# Minibinder variants against a putative 3-methyladenine DNA glycosylase

Target, putative 3-methyladenine DNA glycosylase: MTKAKRLNSDFYTRDVLEVAPDLIGKILVRRLPTGEELRFRITETEAYRGVEDTGCHAKAGKTKRTETLYMKGGHTYVYLCYGVHHLINAVTGQEEQPQAALLRGVEGFYGPGRLTKAMQITKDLNAVDLTVSDEIWIEDDGTKPEYVTGKRIGIDYADEYYRNIGWRFTAPSEIKPKKTVKVQSSKTTATARKKTKDEDKK

Starting binder: MTLKEKMEEIVERLEKEKGIKMAPKHAKKLAELVDESDDDDDGYESLYNYASHAFGLDPDDEVLRRIFLEVLQ

Predicted complex (target, then binder):
Amino acid sequence: MTKAKRLNSDFYTRDVLEVAPDLIGKILVRRLPTGEELRFRITETEAYRGVEDTGCHAKAGKTKRTETLYMKGGHTYVYLCYGVHHLINAVTGQEEQPQAALLRGVEGFYGPGRLTKAMQITKDLNAVDLTVSDEIWIEDDGTKPEYVTGKRIGIDYADEYYRNIGWRFTAPSEIKPKKTVKVQSSKTTATARKKTKDEDKK
Amino acid sequence: MTLKEKMEEIVERLEKEKGIKMAPKHAKKLAELVDESDDDDDGYESLYNYASHAFGLDPDDEVLRRIFLEVLQ
């Protein structure tokens, strides 16, 4: 049995266009204050790449909201969307290179707000170092699913080029529900060690 | 309330509280987004982001956040 290993700084300090697809199939781990660990494979990411990317928060420059994007790769960027849901990103690149991979889905919870609700991720986990945290991190167990590319979601205000470029990465064997799935509070020690390439029908 | 009715109320309240009218091109695009969106958190993300853009508001604008929260409850 291959033992999962925490992703290190070298993983995250690469360009987001390398990191975002490479996160597909990695295991997002959330350790609750109770000591329980929630573990789900990442099934969908999006790349947001700096000030030139008109879909990226960094387009407006460094602000109180976006300052986390300028941290060294390997930190979380978590923000509250429309006052209800948190969205979590992994910051990538070097310090002062604002770019991040948005986590849009994990196995069983397809949608960025659904996954954070399921994994109890809030703004308290903003700017956390994923390479050393005991609350949230990402592991690699050697699973490398194929992925397809598509347009990013929720950036209809962006310039046509960035609105249409294929910077959303999705595991092709994933079945996405079309309707709202309620986030379920659960105590889980189950580890999803099987990748979901081509044969997963959830 | 339908997602369309929710968004119409949000726009009306934003226009009133901010004292601005949404430009026709943004109103058209927002209507298209409403038709393409599910009445769920992923759809709300897209609509929130576009409304922020259409009104020229910071995504952290307190009026924008409050109105979305109050209508989407």
């Amino acid at each position: 049995m291959t033992k999962a290993k925490r992703l290190n700084s070298d993983f995250y300090t690469r360009d987001v266009l390398e990191v975002a697809p490479d996160l597909i199939g990695k295991i997002l781990v959330r350790r609750l204050p109770t000591g329980e660990e929630l573990r789900f494979r990442i099934t969908e990411t999006e790349a947001y790449r700096g000030v030139e990317d008109t879909g990226c928060h960094a387009k407006a420059g460094k602000t109180k909201r976006t300052e986390t994007l300028y941290m060294k790769g390997g930190h979380t960027y978590v923000y509250l969307c429309y006052g209800v849901h948190h969205l979590i990103n992994a910051v990538t690149g070097q310090e002062e290179q604002p770019q991040a991979a948005l986590l849009r889905g994990v196995e069983g919870f397809y949608g960025p707000g659904r996954l954070t609700k399921a994994m109890q991720i809030t703004k308290d986990l903003n700017a956390v170092d994923l390479t050393v945290s005991d609350e949230i991190w990402i592991e690699d167990d050697g699973t490398k699913p194929e992925y397809v590319t598509g347009k990013r979601i929720g950036i209809d205000y962006a310039d046509e080029y960035y609105r249409n470029i294929g910077w959303r990465f999705t595991a092709p064997s994933e079945i996405k529900p079309k309707k709202t799935v309620k986030v379920q509070s659960s105590k889980t020690t189950a580890t999803a060690r099987k990748k979901t390439k081509d044969e997963d029908k959830k | 309330m339908t997602l369309k009715e929710k968004m119409e109320e949000i726009v009306e309240r934003l226009e009133k509280e901010k004292g601005i009218k949404m430009a026709p091109k943004h109103a058209k695009k927002l209507a298209e987004l409403v038709d393409e969106s599910d009445d769920d958190d992923d759809g709300y993300e897209s609509l929130y982001n576009y409304a922020s853009h259409a009104f020229g508001l910071d995504p952290d604008d307190e009026v924008l956040r409050r109105i979305f929260l109050e209508v989407l409850q």

Every structure and binding outcome here is a computed prediction, not a measurement.

## Asp60 to Glu

Problem: If binder Asp60 becomes Glu, would you predict a stronger or weaker binder?

Solution: Neither; predicted binding is comparable. In its loop, Asp60 forms a salt bridge with target Arg65. The longer Glu rests against that arginine and pairs with target Lys123, while binder Asp58 takes over the original bridge, which may explain the tie. The starting binder remains the reference, the best design so far.

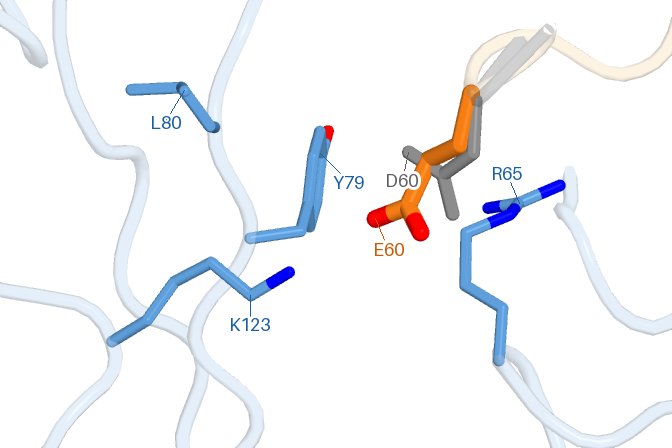
Asp60 to Glu, with the old side chain in gray overlaid on the new pose, the new one in orange, and target Arg65, Tyr79, Leu80 and Lys123 in blue. The close-ups each come from a single predicted structure, whose polar contacts are dashed; the discussion ignores those that don't recur across predictions.

## Asp40 to Phe, Leu69 to Ser

Problem: Do Asp40 to Phe and Leu69 to Ser make the modelled binder stickier?

Solution: No, it is predicted to be less sticky, and the reference stays. Loop residue Asp40 has no lasting target contact, while Leu69 in helix 4 touches target Val84. Serine may be too small to replace it, but the variant cannot be placed reliably, so the cause is uncertain.

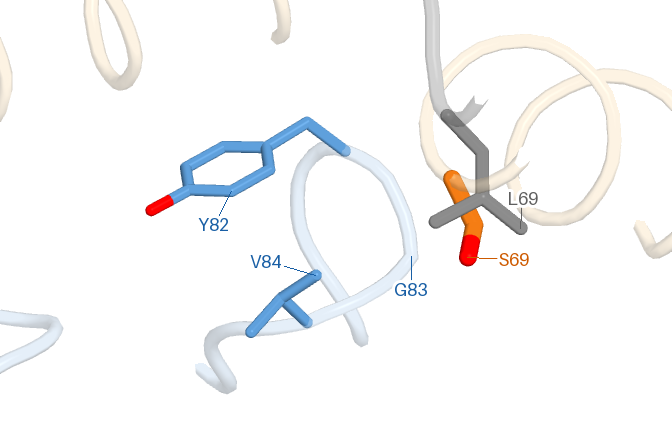
Leu69 to Ser, with target Tyr82, Gly83 and Val84.

## Arg65 to Gln, Leu69 to Gln

Problem: Do binder mutations Arg65 to Gln and Leu69 to Gln improve or worsen predicted binding?

Solution: They greatly improve predicted binding, making this the reference. In helix 4, binder Arg65 only grazes the target, whereas Gln65 nestles against target Leu80 and Gly83 and hydrogen-bonds to their backbone. Position 69 moves its contact from target Val84 to Gly83. A neutral amide plausibly suits this exposed backbone, though neither mutation is tested alone.

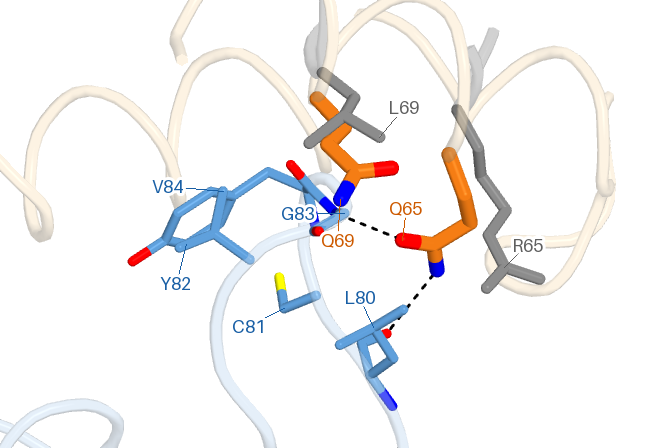
Arg65 to Gln and Leu69 to Gln, with target Leu80 through Val84.

## Asn49 to Gln, His53 to Tyr

Problem: Is the variant with Asn49 to Gln and His53 to Tyr a stronger predicted binder than the reference?

Solution: No, it is predicted to be weaker and is dropped. Asn49 in helix 3 hydrogen-bonds to the backbone of target Gly154 and lies against Tyr157; Gln only brushes them. Position 53 touches target Tyr157 either way. The extra carbon of Gln may misplace its amide, although Tyr53 could also contribute.

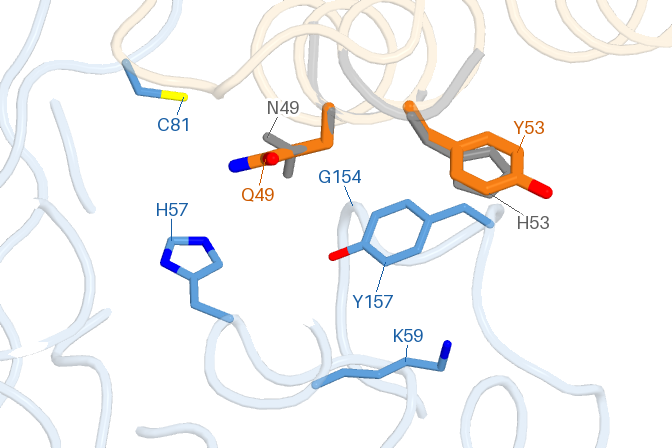
Asn49 to Gln and His53 to Tyr, with target His57, Cys81, Gly154 and Tyr157.

## Asp42 to Arg, Tyr48 to Gln

Problem: What happens if we go with Asp42 to Arg and Tyr48 to Gln?

Solution: Predicted binding gets much weaker, so neither is kept. In helix 3, Asp42 pairs with target Arg104, and Tyr48 covers target Cys81 and Tyr82. Charge repulsion and loss of the ring are both plausible causes, but the variant has no dependable pose to tell them apart.

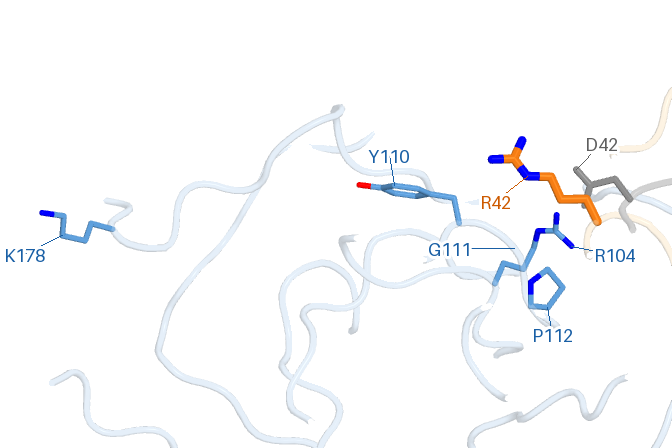
Asp42 to Arg, with target Arg104, Tyr110, Gly111 and Pro112.

## Ala31 to Glu, Tyr44 to Phe

Problem: With Ala31 to Glu and Tyr44 to Phe, would you expect a stronger or weaker binder?

Solution: Neither; the prediction is comparable, and the reference stands. Position 31 in helix 2 makes no consistent target contact in either form. Phe44 in helix 3 still meets target Tyr82, suggesting that the lost hydroxyl matters little.

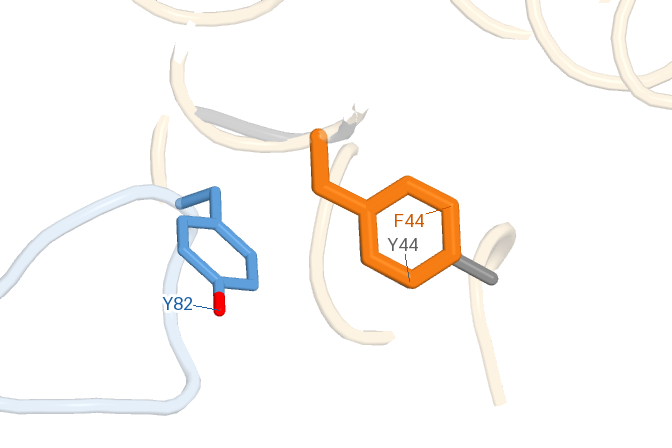
Tyr44 to Phe, with target Tyr82.

## Glu45 to Ile, Tyr48 to Phe

Problem: Do Glu45 to Ile and Tyr48 to Phe make the modelled binder stickier?

Solution: Yes, it is predicted to be stickier and becomes the reference. Position 45 in helix 3 trades a salt bridge with target Arg104 for packing against Leu87 and Pro112, still touching Tyr82. Phe48 keeps the contacts with target Cys81 and Tyr82, and binder Asp41 gains hydrogen bonds to the backbone of target Gly113 and Arg114. This patch seems to suit nonpolar side chains, though the credit belongs to the pair.

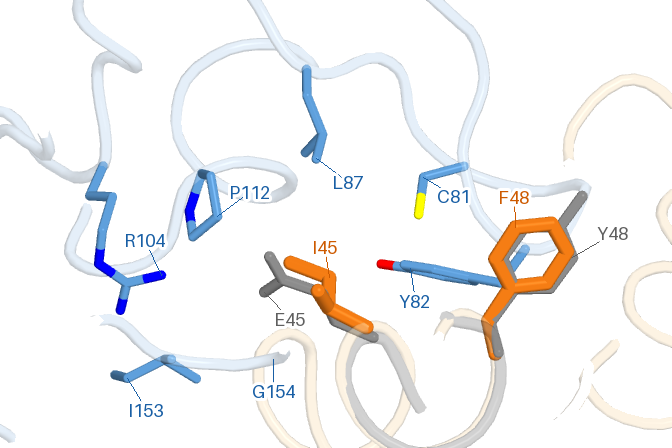
Glu45 to Ile and Tyr48 to Phe, with target Cys81, Tyr82, Leu87, Arg104 and Pro112.

## Tyr44 to Leu, Gln65 to Leu

Problem: Do Tyr44 to Leu and Gln65 to Leu improve or worsen predicted binding?

Solution: Neither; the prediction looks neutral, and the reference holds. Leu44 still touches target Tyr82. Leu65 loses the backbone hydrogen bonds but lies against target Leu80, Tyr82 and Gly83, while binder Leu72 reaches target Val84. Added nonpolar contact may offset the lost bonds.

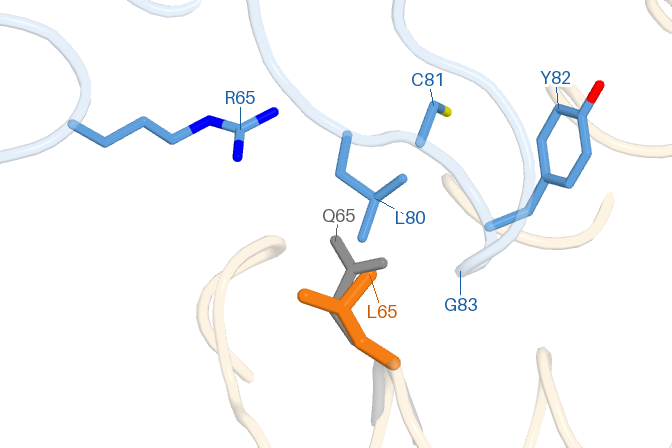
Gln65 to Leu, with target Leu80 through Gly83.

## Asn49 to Leu, Phe68 to Leu

Problem: Is the variant with Asn49 to Leu and Phe68 to Leu a stronger predicted binder than the reference?

Solution: No, it is predicted to be far weaker and is set aside. Leu49 cannot make the hydrogen bond to target Gly154 and scarcely reaches Tyr157. Leu68 in helix 4 retains contact with target Tyr82, but binder Gln65 loses its hold on target Leu80. Losing the Asn49 amide probably hurts, and the smaller residue at 68 may too.

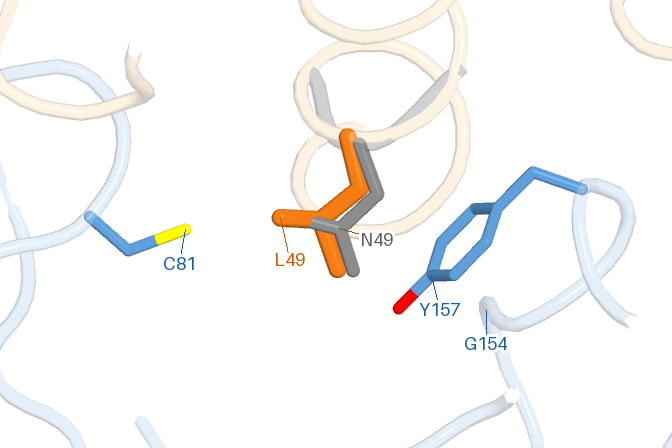
Asn49 to Leu, with target Cys81, Gly154 and Tyr157.

## Asp41 to Glu

Problem: What happens if we go with Asp41 to Glu?

Solution: Predicted binding improves, giving a new reference. In helix 3, Glu41 gives up a hydrogen bond to target Tyr82 but keeps those to the backbone of Gly113 and Arg114. Its packing spreads from target Gly113 to Gly111 and Pro112 as well. The extra length apparently seats the carboxylate more snugly against this loop.

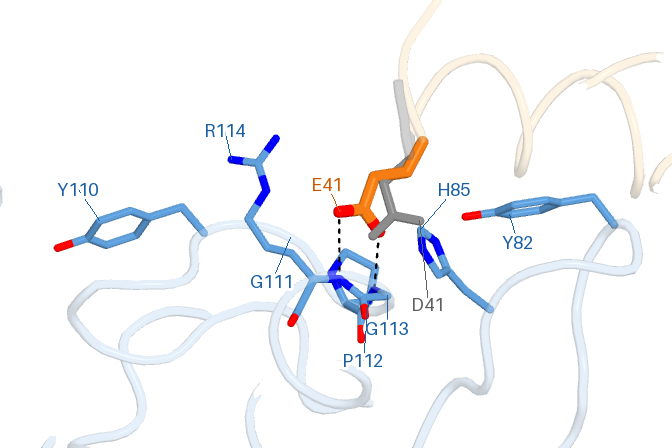
Asp41 to Glu, with target Tyr82, His85 and Tyr110 through Arg114.

## Tyr50 to Asn, His53 to Tyr

Problem: With Tyr50 to Asn and His53 to Tyr, would you expect a stronger or weaker binder?

Solution: Weaker, by prediction, so the reference stays. Tyr50 in helix 3 leans on target Asp156 and Tyr157, which the shorter Asn hardly reaches. Position 53 again keeps its contact with target Tyr157. Lost ring packing is a likely cause, but a cost from Tyr53 cannot be excluded.

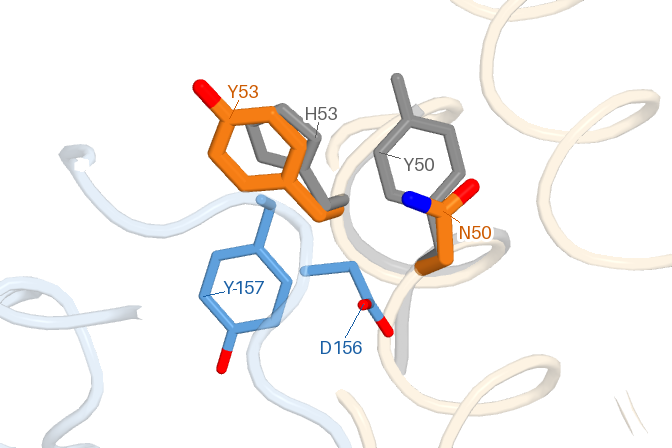
Tyr50 to Asn and His53 to Tyr, with target Asp156 and Tyr157.

## Glu41 to Lys

Problem: Does Glu41 to Lys make the modelled binder stickier?

Solution: No, it is predicted to be far less sticky, so Glu41 stays. Lys41 leaves the target loop from Gly111 to Arg114 and touches His85 instead. The binder shifts, and its Asp42 loses the salt bridge to target Arg104. Lysine cannot accept hydrogen bonds from the backbone, and nearby target arginines probably repel it.

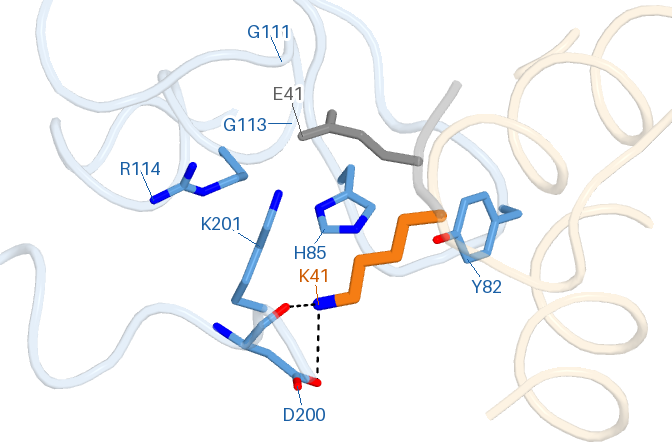
Glu41 to Lys, with target His85, Gly111, Gly113 and Arg114.

## Tyr44 to Phe, Pro59 to Tyr

Problem: Do Tyr44 to Phe and Pro59 to Tyr improve or worsen predicted binding?

Solution: Neither; the prediction looks neutral, and the pair is not kept. Position 44 stays against target Tyr82. Loop residue Pro59 touches target Arg65, and Tyr59 adds packing with target His57 and Tyr79, plus hydrogen bonds to Tyr77 and the Arg65 backbone. The contacts do not explain why this brings no gain.

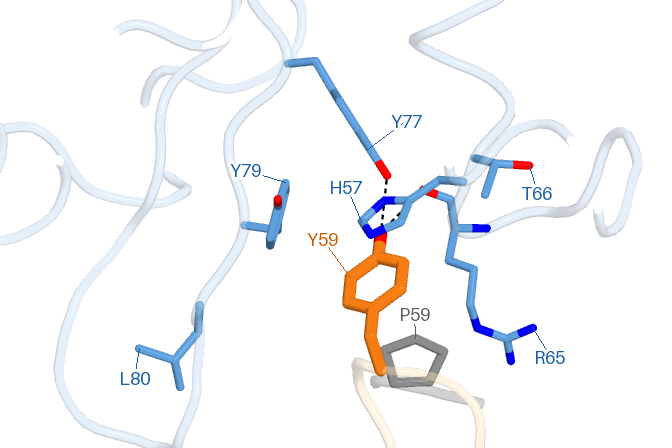
Pro59 to Tyr, with target His57, Arg65, Tyr77 and Tyr79.

## Ile45 to Met, Phe48 to Ile

Problem: Is the variant with Ile45 to Met and Phe48 to Ile a stronger predicted binder than the reference?

Solution: No, it is predicted to be weaker and is discarded. Both positions still touch target Tyr82, but Ile48 loses target Cys81, while Met45 picks up that cysteine and target His85. The pose moves, and binder Gln65 loses its hydrogen bond to target Leu80. Shape appears to matter here as well as hydrophobicity.

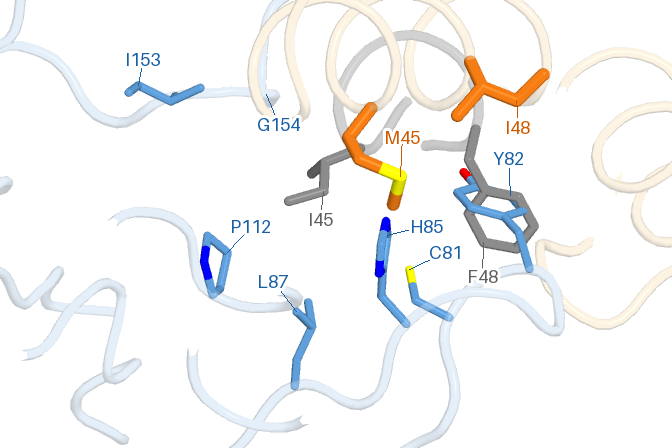
Ile45 to Met and Phe48 to Ile, with target Cys81, Tyr82, His85 and Leu87.

## Phe68 to Trp, Gln69 to Trp

Problem: What happens if we go with Phe68 to Trp and Gln69 to Trp?

Solution: Predicted binding is roughly unchanged, and the reference stands. Position 68 still meets target Tyr82 and position 69 target Gly83, while binder Leu72 gains contact with target Val84. This part of helix 4 seems to tolerate bulk without rewarding it.

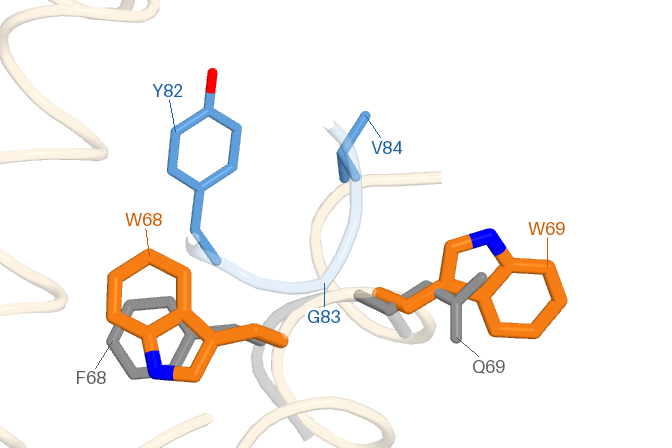
Phe68 to Trp and Gln69 to Trp, with target Tyr82, Gly83 and Val84.

## What this target wants from a binder

The best design carries Asp41 to Glu, Glu45 to Ile, Tyr48 to Phe, Arg65 to Gln and Leu69 to Gln. Its interface is confidently modelled, and it is predicted to bind far better than the start.

Final binder: MTLKEKMEEIVERLEKEKGIKMAPKHAKKLAELVDESDDDEDGYISLFNYASHAFGLDPDDEVLQRIFQEVLQ

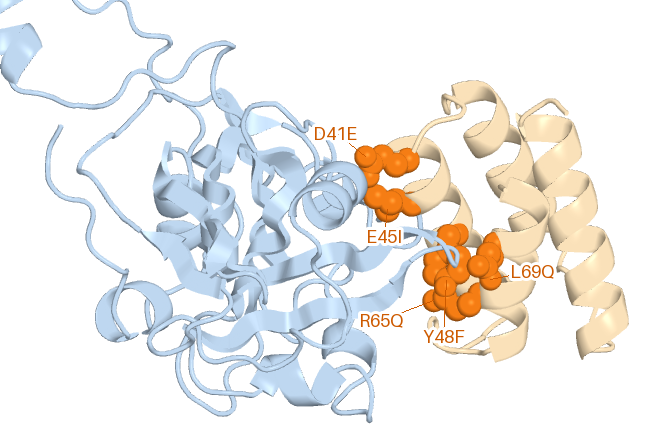
The final complex, with the target pale blue, the binder pale orange and side chains that differ from the start as orange spheres.

Binder helices 3 and 4 carry most of the interface, gathering around target Tyr82. The clearest evidence concerns position 41, where the predictions favor Glu over Asp, and strongly over Lys, against the backbone of target Gly113 and Arg114.

The other preferences come from paired mutations and are less certain. The predictions favor Asp42 beside target Arg104, nonpolar Ile45 and aromatic Phe48 against target Tyr82, the short amide of Asn49 at target Gly154, and the ring of Tyr50 over target Asp156 and Tyr157. At binder position 65, Gln or Leu suits target Leu80 and Gly83.

Binder positions 44, 59, 60, 68 and 69 accept some substitutions, but extra contacts alone do not ensure a gain. The predictions argue against positive charge at 41, and against variants that put Arg at 42, remove the ring at 48 or 50, replace Asn49, or combine Phe40 with Ser69.